Nanobody variants against a Cadophora stress-response A/B barrel domain-containing protein

The target is a stress-response A/B barrel domain-containing protein from Cadophora.

Target sequence: MGGIIRVIMCKIPSEKGQQEFIELYRTMGATAVKDKKPYIVSLTIGVIYPDERSKGFNVVGKTEFKDLDDMKYYEIECEAHQKMKVRAHEIGIEDYILAYYEPAVEVTH

Starting nanobody, numbered sequentially along the chain: QVQLQESGGGLVQAGGSLRLSCAASGGTFGIDAMGWFRQAPGKEREFVAASRSIGGRTYYADSVRGRFTISRDNAKNTVYLEMNSLKPEDTAVYYCAAAVVSKYYYTEPEDYNFWGQGTQVTVSS

A model of the two together, with the target as the first chain:
Amino acid sequence: MGGIIRVIMCKIPSEKGQQEFIELYRTMGATAVKDKKPYIVSLTIGVIYPDERSKGFNVVGKTEFKDLDDMKYYEIECEAHQKMKVRAHEIGIEDYILAYYEPAVEVTH
Amino acid sequence: QVQLQESGGGLVQAGGSLRLSCAASGGTFGIDAMGWFRQAPGKEREFVAASRSIGGRTYYADSVRGRFTISRDNAKNTVYLEMNSLKPEDTAVYYCAAAVVSKYYYTEPEDYNFWGQGTQVTVSS
């Protein structure tokens, strides 16, 4: 029973915008519910270290779900996520790369 | 729920212009794209134009490129379609659509989650 990892990398030119986006994730992560219960398995967001290989992308969020149904709920129905997006669209995000996958290998030490 | 209300349709002579508007309401949805589709009698609904929120990208069907311009007022959650040099073959019901799922391309009906009721555009010879 594999979980689902969803990754979004954003190009946000202003440092203020980057911090605002991170704070939006903090609020969304604290308030996101499905049937009045938290459903996001894990969430991280951070500023990408400067590196030419990142091609100007400078913020990355990673969200883990139990299954595709919860990810679909997150994308379409989750009020907390939709509230975050309303504000995020005002930040001046220039572009993003989005991927989701079921981990084929998972190693922890 | 996102509710979409089109306006601005009507009757116009060939070569004329119309401006369609579509206002989105229903509160707190982060709308990733808004677009226009049209359906003539007896035909499939076809893509006309779309505006993506992130990056300001716009997309047009080949049949309208250069004649139609899509624009968006994010503060009002409103999308506009300026239609110039109208032809009789542009006659159709025009539907506004909104997407709340992040994608790169918004040229297919399946990319959209909410639809308006449509507004009639009739272009006479």

All structures and binding outcomes here are computed, not measured.

The first mutant combines T28I in CDR1 with K103A in CDR3. T28 rests against target K83, and K103 forms a backbone hydrogen bond with target Y96. Carrying both replacements, the modelled complex appears far less stable than the starting design, which remains the baseline. No reliable pose emerges. Alanine retains the backbone groups, so that bond alone does not explain the result.

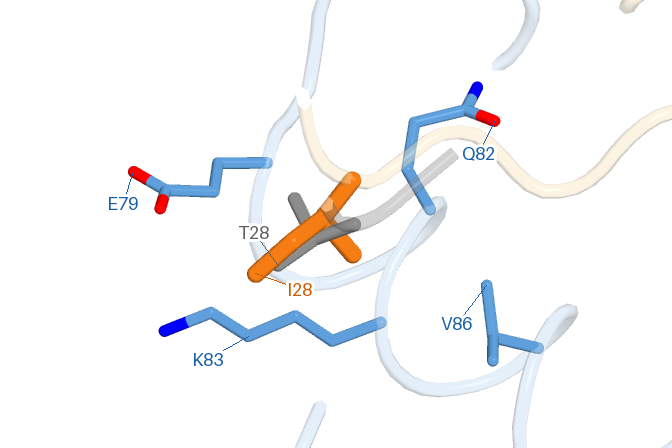
T28I near target Q82 and K83, with the old side chain gray, the new one orange and target residues blue. Each close-up shows one of several predicted models, with close polar atoms joined by dashes; the text goes by what most predictions agree on, which may be fewer bonds.

V101T and Y104K both alter CDR3, where V101 packs against target E75 and I76 and Y104 grazes target D95. For this mutant, predicted association is strongly disfavored relative to the baseline. Its placement is uncertain. A hydroxyl may suit the nonpolar I76 poorly, although losing the tyrosine ring could matter as much.

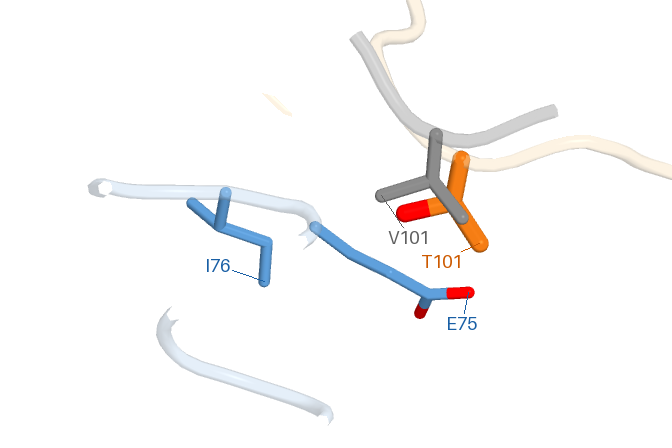
V101T, overlaid on the baseline pose, beside target E75 and I76.

G55T changes a CDR2 glycine at the edge of target I93 and E94, while S102N changes a CDR3 serine lying against target Y96. The predicted effect on binding is highly unfavorable, and no convincing complex forms. Threonine may restrict a backbone shape that glycine permits, but the two effects cannot be separated.

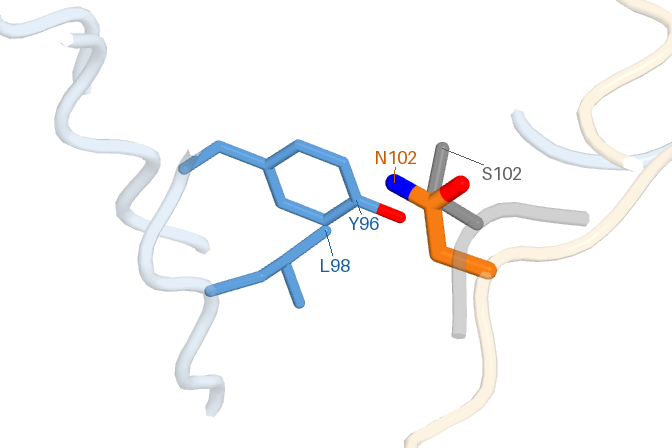
S102N, overlaid on the baseline pose, near target Y96 and L98.

R52N and Y104N replace two residues near target D95, with which R52 in CDR2 forms a salt bridge and Y104 makes marginal contact. The pair is predicted to impair binding severely. The binder has no well-defined position. Asparagine is short and neutral, so the missing charge pair is a plausible contributor.

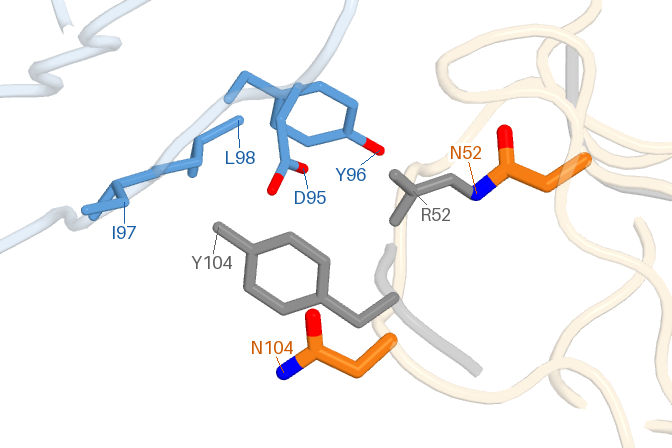
R52N and Y104N, overlaid on the baseline pose, near target D95 and Y96.

Y105E replaces a CDR3 tyrosine with no persistent target contact. For this variant, predicted binding deteriorates sharply, leaving no dependable pose. The contacts offer no explanation, though the ring may support the loop's shape.

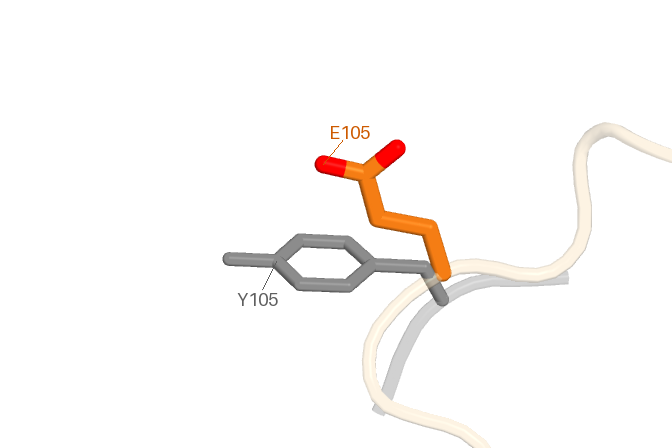
Y105E, overlaid on the baseline pose, with no target residue close enough to draw.

I54V and G55R are neighbors in CDR2. I54 lies against target H89, I93, D95 and Y96, and G55 borders that patch. Introduced together, they give a predicted affinity that is badly compromised. The model cannot place the binder reliably. Valine removes only one carbon, whereas arginine adds bulk and charge, making G55R the likelier cause.

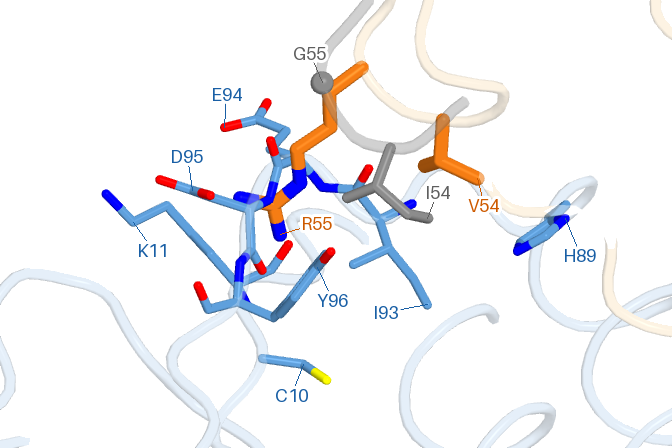
I54V and G55R, overlaid on the baseline pose, near target H89, I93 and D95.

T28H revisits the threonine on target K83, alongside Y112F at a CDR3 position with no lasting target contact. Carrying both, the modelled complex appears more stable and becomes the baseline. H28 spreads across target E79, Q82 and K83 and forms a backbone-to-backbone hydrogen bond with K83. Binder V100 gains a backbone hydrogen bond to target Q82, while F112 stays off the interface. The broad, polar imidazole plausibly suits this polar helix surface, but an indirect contribution from F112 is possible.

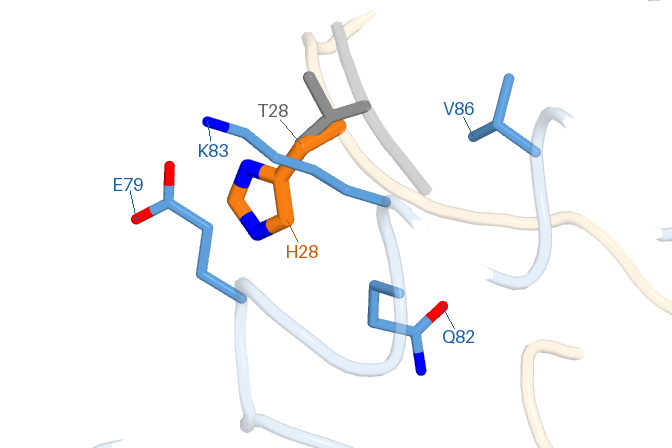
T28H beside target E79, Q82 and K83.

S102Q lengthens the side chain that touches target Y96. For the binder carrying it, predicted association is favored over the baseline, and the replacement is retained. Q102 keeps the Y96 contact, packs against target K85 and hydrogen-bonds to target R6, although binder V101 loses contact with target E75. Glutamine apparently reaches a polar partner that serine cannot.

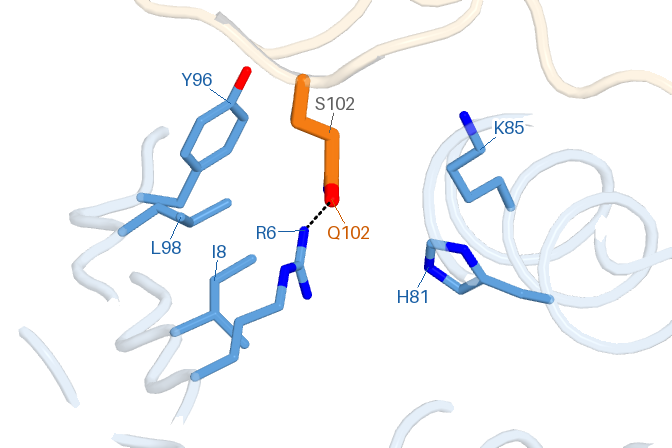
S102Q among target R6, K85 and Y96.

I31F enlarges a CDR1 residue whose backbone hydrogen-bonds to target H89. The predicted effect is unfavorable for binding, so I31 stays. That bond survives, binder G55 gains a backbone bond with target I93, and V101 regains E75. However, H28 loses its packing on target E79 and K83, and binder G30 loses its bond to target K85. The ring may shift CDR1 away from the helix.

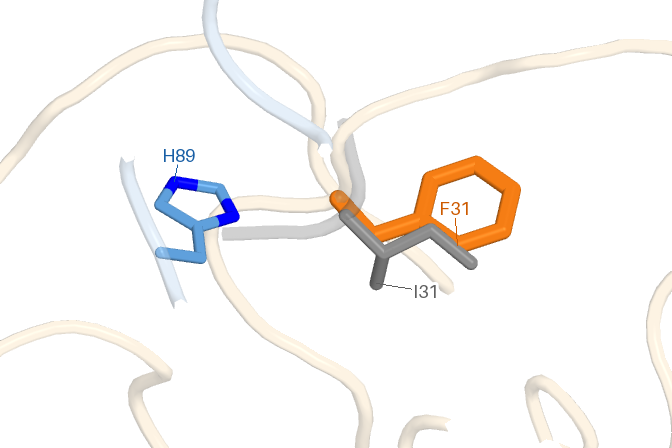
I31F beside target H89.

H28S shrinks the residue covering target E79, Q82 and K83, and G55K enlarges the glycine beside target I93 and E94. Together they are expected to weaken binding greatly. No credible pose results. Serine probably covers less of the helix, and lysine may strain or crowd CDR2.

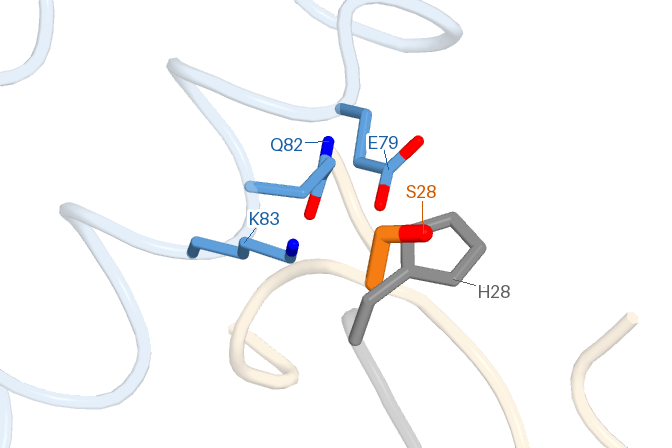
H28S, overlaid on the baseline pose, beside target E79, Q82 and K83.

D32S replaces a CDR1 aspartate that forms a salt bridge with target K85 and a hydrogen bond with target H89. For this variant, predicted binding deteriorates steeply, and the complex is poorly defined. Serine lacks both the charge and the reach of aspartate, suggesting that the carboxylate anchors the loop.

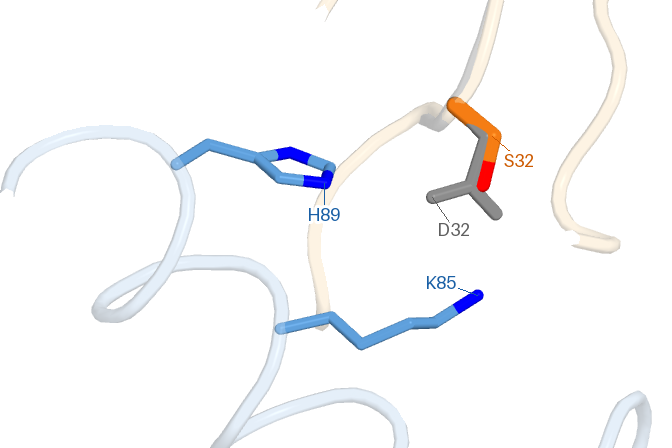
D32S, overlaid on the baseline pose, near target K85 and H89.

N113Q extends a CDR3 residue that only brushes target I76. Introduced into the binder, it gives a predicted affinity that is essentially conserved, and the baseline keeps N113. Q113 makes no sustained target contact, consistent with a peripheral position.

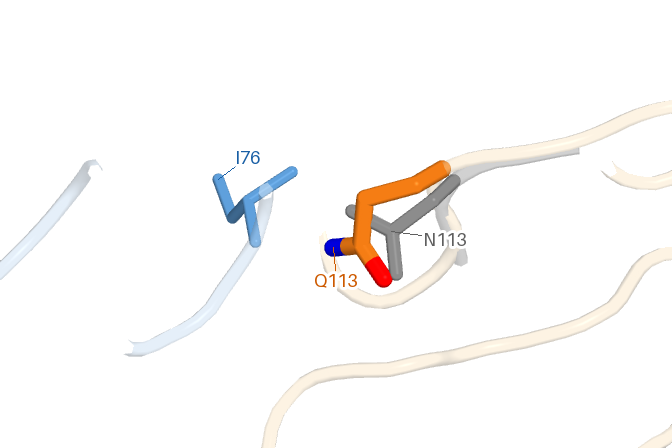
N113Q near target I76.

I54N puts a polar group against target H89, I93, D95 and Y96, while Q102A truncates the residue contacting target R6, K85 and Y96. Carrying both, the modelled complex appears much less stable. Its geometry is unresolved. Either reduced nonpolar packing or the missing R6 hydrogen bond could be responsible.

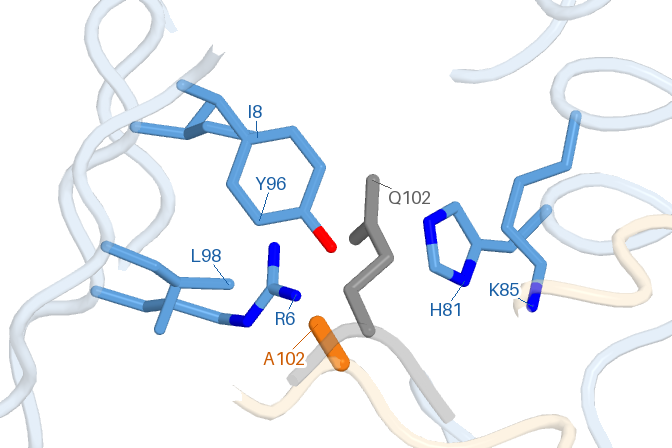
Q102A, overlaid on the baseline pose, among target R6, K85 and Y96.

S53L and I54V alter adjacent CDR2 residues that both touch target H89, with I54 also covering target I93, D95 and Y96. For this mutant, predicted association is favored, making it the new baseline. L53 packs against H89, while V54 gives up H89 and keeps the other contacts. Leucine may cover the histidine ring better as valine makes room, though neither is tested alone. Valine's tolerance here further implicates G55R in the earlier pairing.

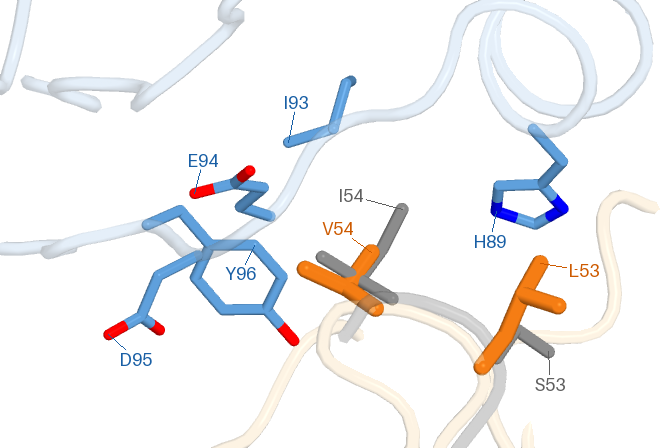
S53L and I54V beside target H89, I93, D95 and Y96.

V54I restores isoleucine at the position contacting target I93, D95 and Y96, and G55H adds a ring at the edge of target I93 and E94. The predicted effect on binding is strongly unfavorable, with no trustworthy pose. Since earlier baselines accommodate I54, suspicion falls on losing the glycine, although isoleucine might also crowd L53.

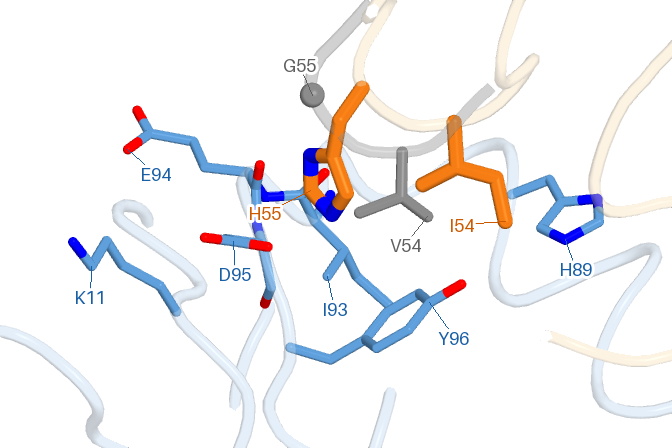
V54I and G55H, overlaid on the baseline pose, near target I93, E94 and D95.

H28K replaces the histidine on target E79, Q82 and K83, and Q102S reverts the glutamine on target R6, K85 and Y96. The combination is predicted to impair binding substantially. K28 forms a salt bridge with E79 but lacks the histidine's broad packing, and S102 touches only Y96. The new charge pair apparently cannot offset these losses.

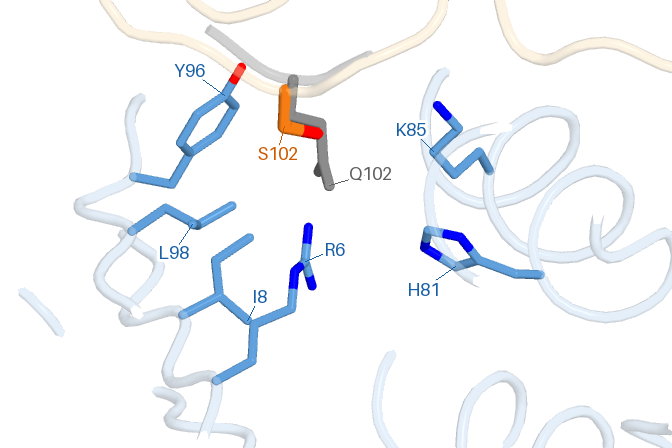
Q102S near target R6, K85 and Y96.

G30N changes a CDR1 glycine whose backbone hydrogen-bonds to target Q82 and K85, and G55P changes the glycine bordering target I93 and E94. For this variant, predicted binding deteriorates drastically, and the docking is unreliable. Asparagine may crowd the close approach to the helix, while proline may distort CDR2.

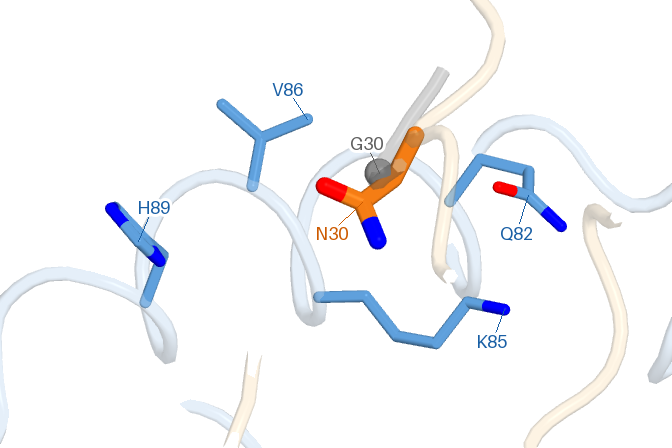
G30N near target Q82, K85 and H89.

The best design overall carries T28H, S53L, I54V, S102Q and Y112F. It has a confidently modelled interface and is predicted to bind far better than the starting nanobody.

Final sequence: QVQLQESGGGLVQAGGSLRLSCAASGGHFGIDAMGWFRQAPGKEREFVAASRLVGGRTYYADSVRGRFTISRDNAKNTVYLEMNSLKPEDTAVYYCAAAVVQKYYYTEPEDFNFWGQGTQVTVSS

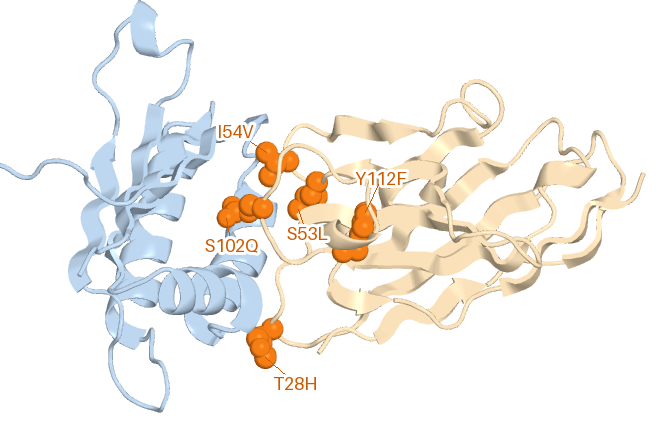
The final complex, with the target pale blue, the binder pale orange and side chains that differ from the start as orange spheres.

The predictions favor a binder that engages both the target's helical surface and its neighboring strands. On the helical side, they favor an acidic residue at binder position 32 for target K85 and H89, and a broad polar ring at 28 across target E79, Q82 and K83. Binder G30 and V100 supply backbone hydrogen bonds to target Q82 and K85, while F29 packs on Q82 and V101 on target I76.

Toward the strands, the favored design pairs R52 and R57 with target D95, although R57 is never varied. Aliphatic residues at 53 and 54 cover target H89, I93 and Y96. A long neutral amide at 102 reaches target R6, and the backbone of binder K103 bonds to Y96.

The predictions argue against removing the charge at binder position 32, placing phenylalanine at 31, or exchanging Y105 for glutamate. They also favor keeping G55, since every mutant that replaces it fares far worse, although each carries a second replacement.